# Reading a minibinder interface on an archaeal IclR-type protein

A phenylalanine near the target's C-terminal end offers a broad aromatic face in a site otherwise rich in glutamates. The target is an archaeal HTH iclR-type domain-containing protein, and its partner is a helical minibinder of 77 residues. All structures and binding outcomes here come from computation rather than measurement.

Target sequence: MKETTIFREALGDSPIIRVLDFLIESRGLDYSLSDIAENSSIGWTTLHRIWDKLLKFEMVVFTREIGRAKLFKLNEKNYTIKELIKVYDNLLYQETEKHFSKESKIPA

Starting binder: SEELFRRYIEEAMKMSEKDAKKYIKKVYKAVKKAGGQADVNALFRFALKELKKSTDPKLSRVLRVFLNSFLRYIKND

Predicted starting complex, target first:
């Protein structure tokens, strides 16, 4: 799947943006690193490098272990993440509302 | 109808992220074929309304996938 999202379209289609796009879309849910790499359409090595950075800046948190898999999720308590969520939501909602605003302007 | 739209969302919730995206593309095409842009817009509006009300992260994720997918498909039509 090589489809883009509004978030990637606005901020660029780099590996770090792909990972953030997935994590913000899926906020509140945890995933293994393998699942995150797959859903972000990036390679394992690239994800591992990004993950070290996200952990360093406390943008993600470990949640639980299932078997040998460690699960992680977006750290919604992090103030930078809170602002990125606002950016994500504004992009999504404003583009949606722009579309429907065009409909509501049609004369009777 | 909203009941049909709710069924689409509930089915997508049972799927992996990849499978849900494929399913949503099929839903878009089917809704567009059957009822045109008006029905696509109705489903889109329903998804937005449900997302603003949602407190369930699984539902919220699927609704965000719906909104992103539909915005992309509308632009490409």
């Amino acid at each position: 799947m090589k489809e883009t999202t509004i978030f990637r379209e606005a901020l660029g289609d780099s590996p770090i943006i792909r990972v953030l796009d997935f994590l913000i879309e899926s906020r509140g849910l945890d995933y293994s690193l393998s699942d995150i790499a797959e859903n972000s359409s990036i390679g394992w090595t690239t994800l591992h490098r990004i993950w070290d950075k996200l952990l360093k800046f406390e943008m993600v948190v470990f949640t639980r272990e299932i078997g040998r898999a460690k699960l992680f999720k977006l750290n919604e308590k992090n103030y930078t993440i809170k602002e990125l969520i606002k950016v994500y939501d504004n992009l999504l909602y404003q583009e949606t509302e722009k579309h429907f605003s065009k409909e509501s302007k049609i004369p009777a | 109808s909203e009941e049909l739209f709710r069924r689409y969302i509930e089915e997508a919730m049972k799927m992996s992220e990849k499978d849900a995206k494929k399913y949503i593309k099929k839903v878009y095409k089917a809704v567009k074929k059957a009822g045109g842009q008006a029905d696509v817009n109705a489903l889109f509006r329903f998804a937005l309304k449900e997302l603003k009300k949602s407190t369930d992260p699984k539902l919220s994720r699927v609704l965000r996938v719906f909104l992103n997918s539909f915005l992309r498909y509308i632009k490409n039509d």

Each variant mutates the incumbent, the best binder so far, beginning with the starting sequence.

## Around the target's central loop and Tyr93

What is the expected outcome of mutating arginine 64 to lysine? Probably much weaker binding, so arginine stays. Binder Arg64 hydrogen-bonds to the backbone of target Glu25 and lies against Glu25, Arg27, Tyr88 and Leu92. The lysine variant cannot be placed reliably on the target. Arginine's longer reach and flat guanidinium group may be what this spot needs.

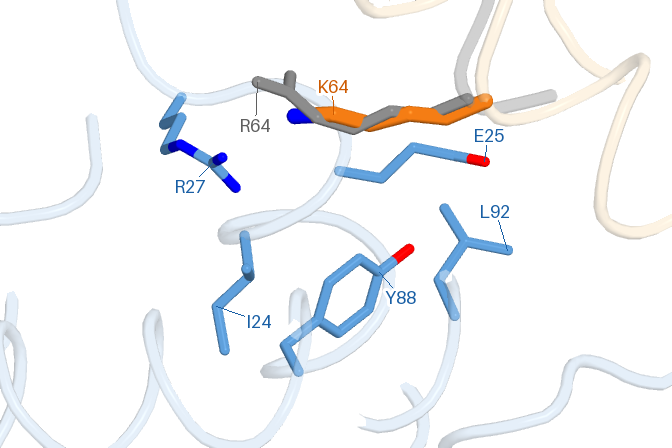
Arginine 64 to lysine, with the old side chain gray, the new one orange, and target Glu25, Arg27, Tyr88 and Leu92 blue. Each close-up shows one of several predicted models, with close polar atoms joined by dashes; a bond that most other predictions lack is treated as absent in the text.

Does binding survive glutamate 17 to threonine, lysine 22 to isoleucine and proline 57 to leucine? Yes, it is predicted to stay about level, and the incumbent stands. Leucine covers target Gly28 and Leu29 as proline does, while binder position 22 makes no lasting contact. Threonine only grazes target Phe22 and Asn39 but removes a negative charge near Glu25, possibly an even trade.

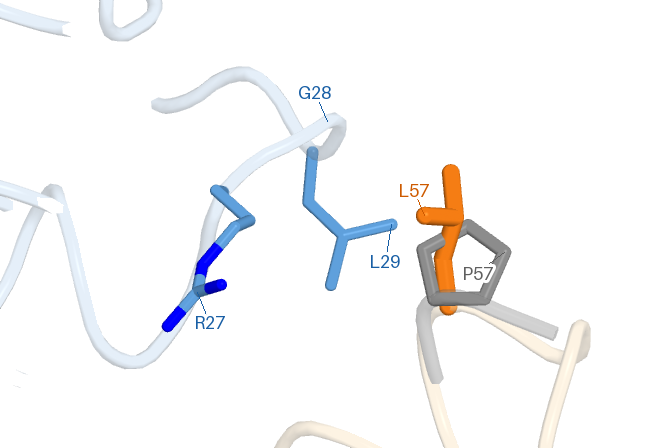
Proline 57 to leucine, beside target Arg27, Gly28 and Leu29.

Does the binder attach better after lysine 21 to methionine and leucine 51 to aspartate? No, it is predicted to attach less well, and neither is kept. Leucine rests against target Tyr93, which aspartate hardly reaches, while methionine merely brushes target Glu3. Losing hydrophobic cover on the ring is a plausible cause, though the pairing leaves that unproven.

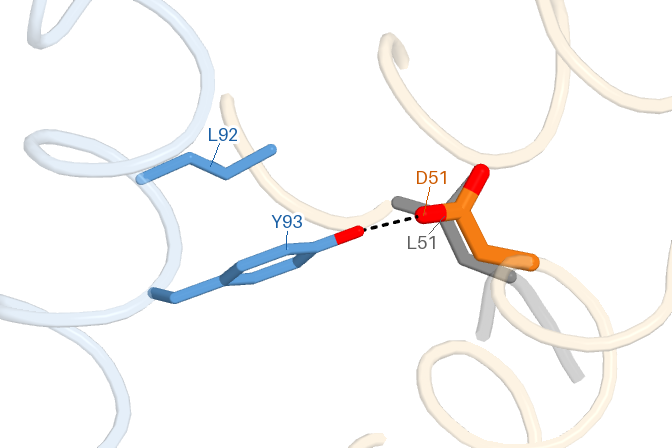
Leucine 51 to aspartate, beside target Leu92 and Tyr93.

How does predicted affinity respond to lysine 18 to aspartate, arginine 61 to leucine and tyrosine 73 to isoleucine? It holds steady, so the incumbent remains. Aspartate forms a salt bridge with target Lys2, and leucine retains arginine's contacts with target Glu25, Ser26 and Leu29. Isoleucine has no stable partner, and binder Lys58 and Val65 lose their packing, perhaps offsetting the bridge.

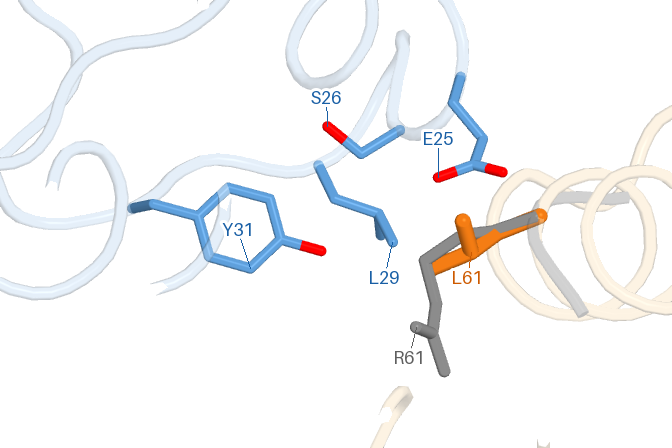
Arginine 61 to leucine, among target Glu25, Ser26, Leu29 and Tyr31.

## The target's C-terminal helix and N-terminal tail

True or false: the leucine 48 to phenylalanine variant binds less tightly than the incumbent? False; it is predicted to bind more tightly and becomes the incumbent. Leucine touches target Tyr93 and Thr96, whereas phenylalanine also reaches Glu97 and Phe100. Spanning two helical turns between the target's aromatic rings probably explains the gain, at least in this version of the binder.

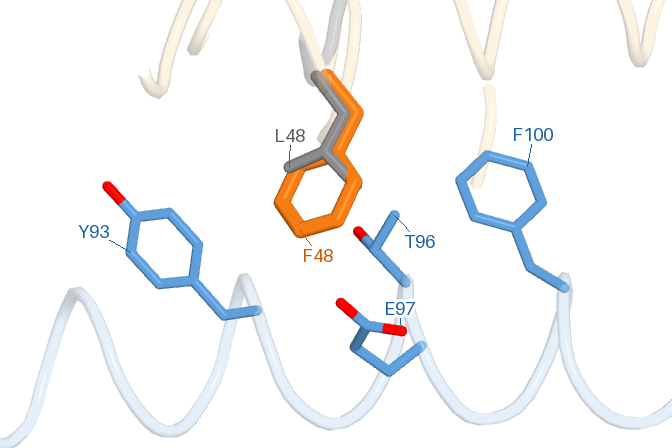
Leucine 48 to phenylalanine, against target Tyr93, Thr96, Glu97 and Phe100.

Would phenylalanine 44 to methionine with arginine 72 to phenylalanine leave binding unaffected? No, modelled binding rises, and both are carried forward. Methionine keeps target His99 and Phe100 but releases Thr96. Binder Phe72 trades a hydrogen bond to the backbone of target Thr4 for packing along Met1 through Thr4. Binder Arg45 also gains a salt bridge to target Glu103, and binder Ser69 a hydrogen bond to target Glu3. Either mutation, or both, could be responsible.

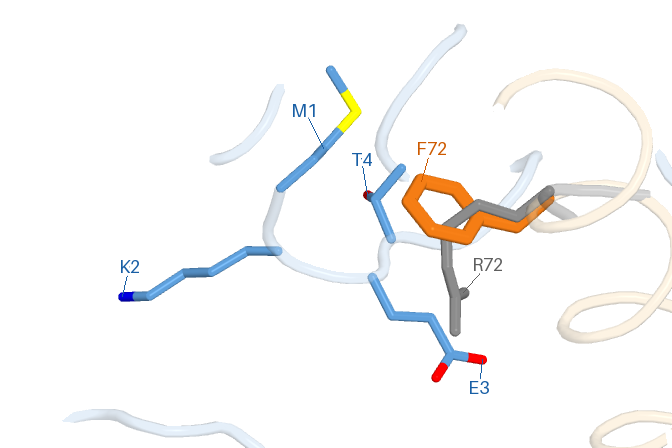
Arginine 72 to phenylalanine, along target Met1, Lys2, Glu3 and Thr4.

## The surfaces around target Phe22 and His99

What outcome is expected from glutamate 17 to methionine? Probably unchanged binding, and methionine is not adopted. In this incumbent, glutamate hydrogen-bonds to target Tyr31. Methionine instead settles against target Phe22 and Asn39, while binder Arg61 takes up a bond to Tyr31, which may balance the exchange.

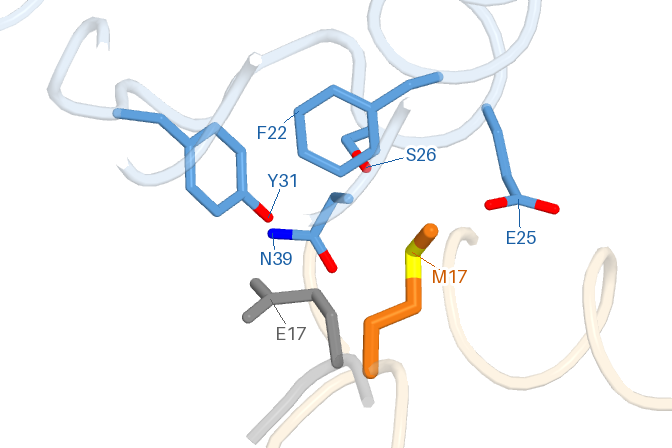
Glutamate 17 to methionine, near target Phe22, Tyr31 and Asn39.

Does binding come through methionine 44 to arginine and valine 65 to isoleucine intact? No, it is predicted to weaken sharply, and both are dropped. Isoleucine touches target Glu25 as valine does. Arginine bonds to the backbone of target Thr96 and keeps Phe100, but target His99 loses its contacts with binder positions 41, 44 and 74. A long, charged side chain may disrupt that cluster, although isoleucine cannot be cleared.

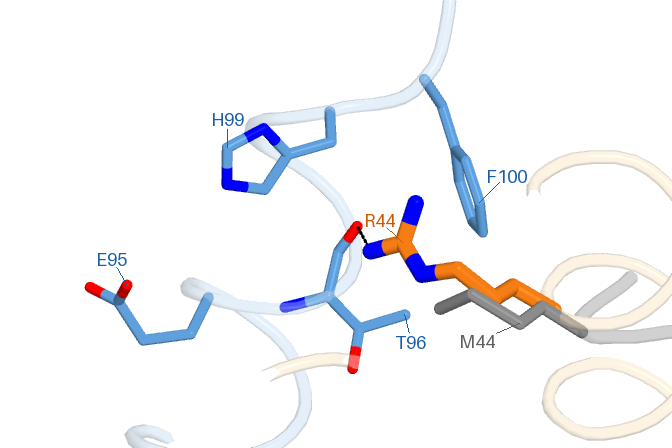
Methionine 44 to arginine, near target Thr96, His99 and Phe100.

Does the binder attach better after glutamate 17 to tyrosine, arginine 61 to glutamine and phenylalanine 66 to leucine? Yes, predicted attachment improves, making this the incumbent. Tyrosine lies against target Phe22, Glu25 and Asn39 and hydrogen-bonds to Glu25. Glutamine bonds to target Ser26 and to Tyr31, the old glutamate's partner. Neutral polar groups may suit this acidic patch, but the credit cannot be divided, even for binder position 66, which stays off the interface.

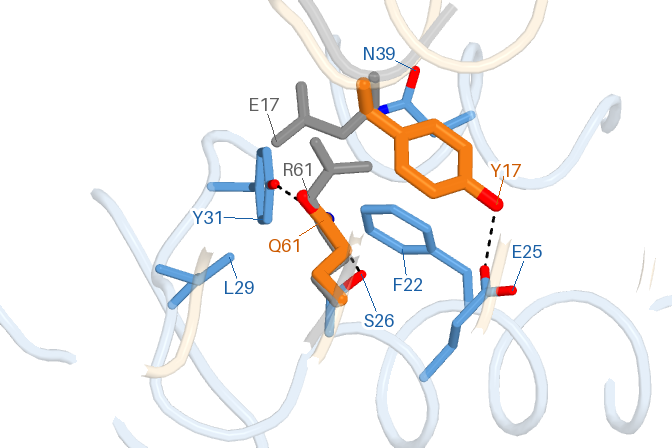
Arginine 61 to glutamine and glutamate 17 to tyrosine, with target Phe22, Glu25, Ser26, Tyr31 and Asn39.

What happens to predicted affinity with asparagine 41 to arginine? It barely moves, and asparagine stays. Arginine leans on target His99, giving up asparagine's hydrogen bond to it and the contact with Glu103. Binder Met44 and Leu71 lose some packing while Leu67 and Asn68 gain contacts, so the changes may cancel.

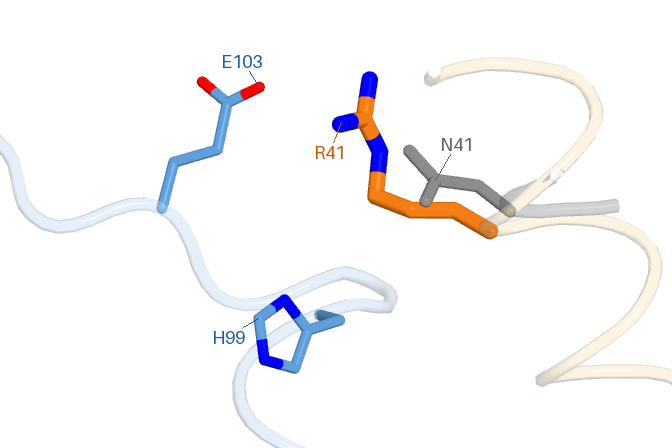
Asparagine 41 to arginine, beside target His99 and Glu103.

## Along the binder's third and fourth helices

True or false: glutamine 37 to methionine with phenylalanine 48 to leucine loosens binding? False; computed binding is roughly equal, and the incumbent holds. Methionine loses a glancing touch on target His99, and leucine reaches only target Tyr93. Given phenylalanine's earlier advantage, this is surprising. A new contact between binder Leu67 and target Leu92 may compensate, or the mutations adopted since may make the ring less important.

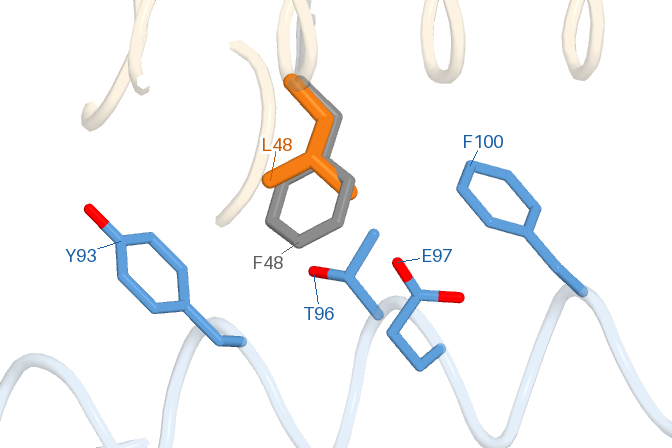
Phenylalanine 48 to leucine, against target Tyr93, Thr96, Glu97 and Phe100.

Is it true that asparagine 68 to isoleucine leaves binding unaffected? Yes, essentially, according to the prediction, and asparagine is retained. Isoleucine still touches target Thr5 but cannot make asparagine's hydrogen bonds to Tyr88 and the Ile6 backbone. Binder Ser69 and Leu71 each lose a contact too. The contacts do not explain why this costs so little.

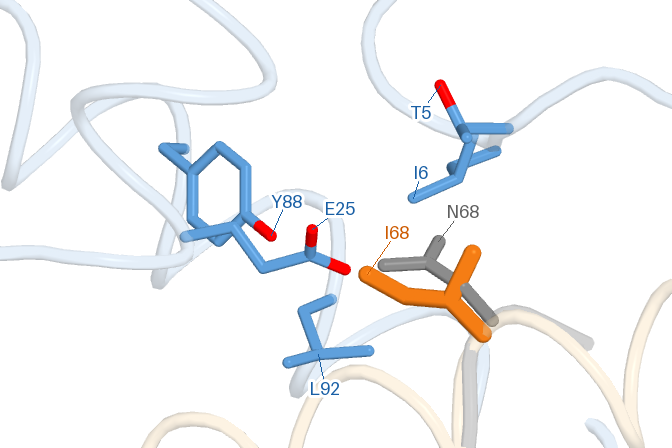
Asparagine 68 to isoleucine, near target Thr5, Ile6 and Tyr88.

What is the expected result of leucine 43 to methionine with phenylalanine 48 to leucine? Probably little change in binding, so neither is kept. Binder position 43 has no lasting target contact either way. Leu48 again reaches only target Tyr93 while binder Leu67 picks up target Leu92, consistent with the same compensation.

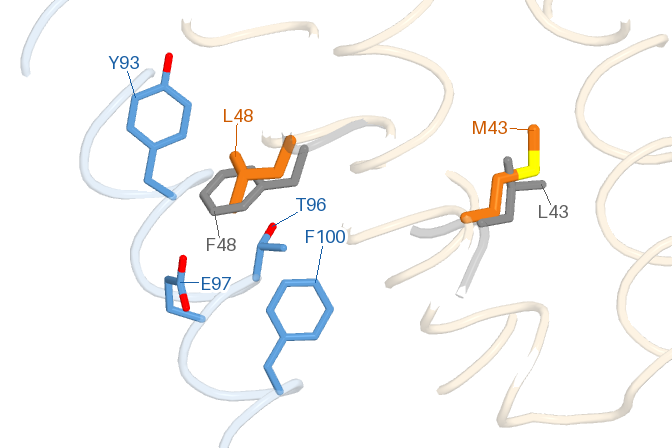
Phenylalanine 48 to leucine and leucine 43 to methionine, with target Tyr93, Thr96, Glu97 and Phe100.

Does binding survive phenylalanine 48 to tyrosine? Yes, it is modelled as about the same, and phenylalanine stays. Tyrosine preserves the packing on target Tyr93, Thr96, Glu97 and Phe100 and adds a hydrogen bond to Glu97. That bond may only repay the cost of taking the hydroxyl out of water.

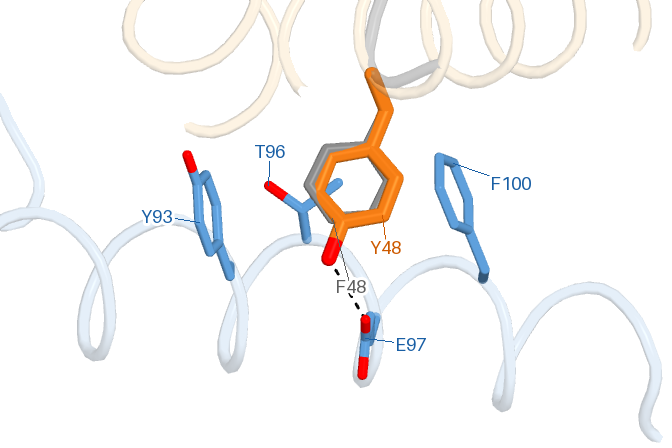
Phenylalanine 48 to tyrosine, against target Tyr93, Thr96, Glu97 and Phe100.

## The binder's C-terminal end

Does the binder attach better after tyrosine 73 to tryptophan? No, it is predicted to attach about as before, leaving the incumbent in place. Both rings lie against target Glu3 and hydrogen-bond to it, so the extra bulk seems to add little. Binder Lys21 also comes near the like-charged target Arg8.

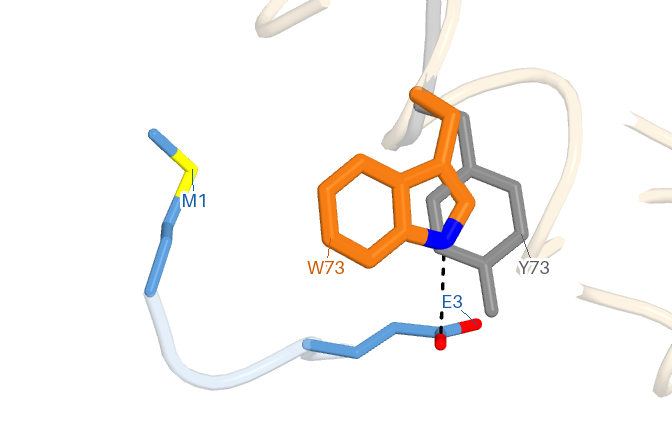
Tyrosine 73 to tryptophan, beside target Met1 and Glu3.

How does predicted affinity change with phenylalanine 48 to methionine and tyrosine 73 to lysine? It stays level, and neither is adopted. Methionine covers just target Tyr93 and Thr96, while lysine lets go of target Glu3. Binder Lys25 forms a salt bridge with that glutamate instead, and binder Leu67 meets target Leu92, possibly making up the difference.

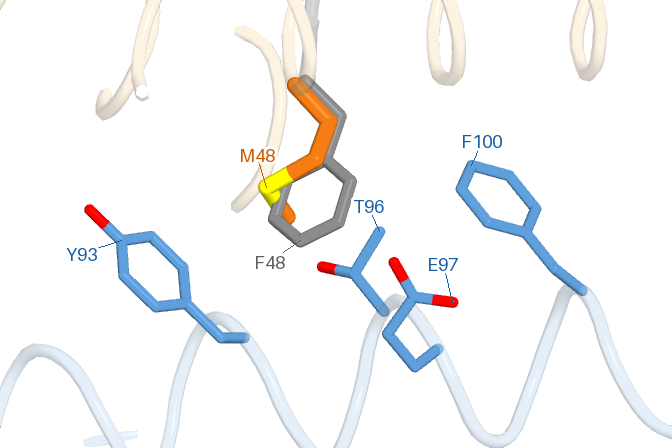
Phenylalanine 48 to methionine, against target Tyr93, Thr96, Glu97 and Phe100.

True or false: tyrosine 17 to alanine with isoleucine 74 to tyrosine binds less tightly than the incumbent? True, far less tightly in the prediction, and both are discarded. Alanine loses all packing on target Phe22, Glu25 and Asn39, along with the Glu25 hydrogen bond. Binder Tyr74 touches target His99 as isoleucine does. The emptied patch may contribute, but a small threonine was tolerated there earlier, so added bulk at position 74 may matter too.

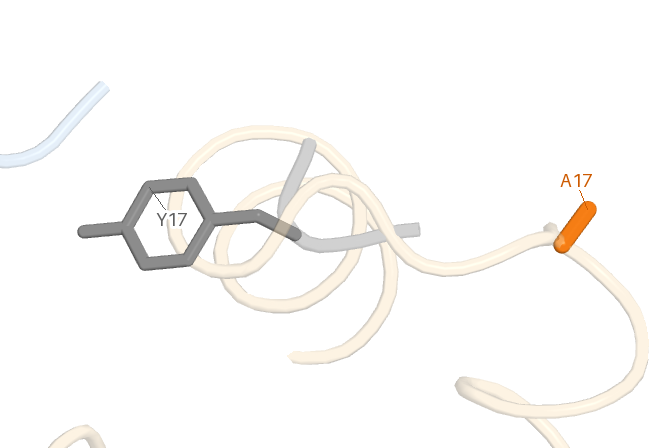
Tyrosine 17 to alanine, with the old binder laid onto the new pose and no target residue close enough to draw.

## What the target wants from a binder

The best design carries Tyr17, Met44, Phe48, Gln61, Leu66 and Phe72, and is predicted to bind far better than the start.

Final binder: SEELFRRYIEEAMKMSYKDAKKYIKKVYKAVKKAGGQADVNALMRFAFKELKKSTDPKLSQVLRVLLNSFLFYIKND

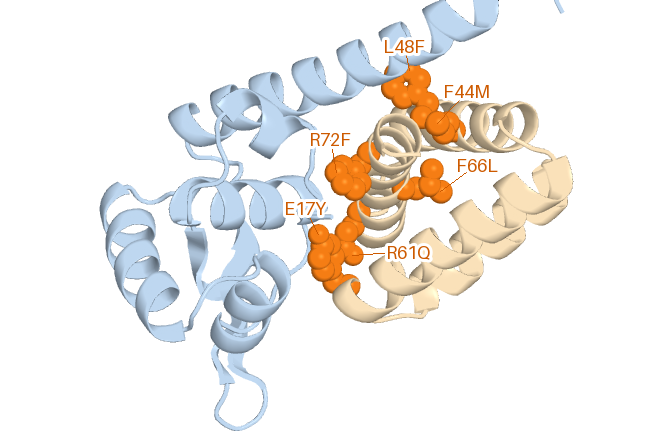
The final complex, with the target pale blue, the binder pale orange and side chains that differ from the start as orange spheres.

The predictions favor arginine at binder position 64, against target Glu25, Tyr88 and Leu92. Nearby, they favor tyrosine at 17 and glutamine at 61, both neutral hydrogen-bonding residues, though their benefit appears only as part of a group.

Along the target's C-terminal helix, they favor hydrophobic side chains at binder positions 44, 48 and 51. Phenylalanine at 48 helps initially, while the final design tolerates tyrosine and, alongside other mutations, leucine or methionine. Methionine at 44 is favored together with phenylalanine at 72, which covers the target's N-terminal tail. Binder positions 41, 68 and 73 accept the replacements tried.

The predictions argue most directly against lysine at 64. On the less certain evidence of paired mutations, they also discourage arginine at 44, aspartate at 51, and alanine at 17 combined with tyrosine at 74.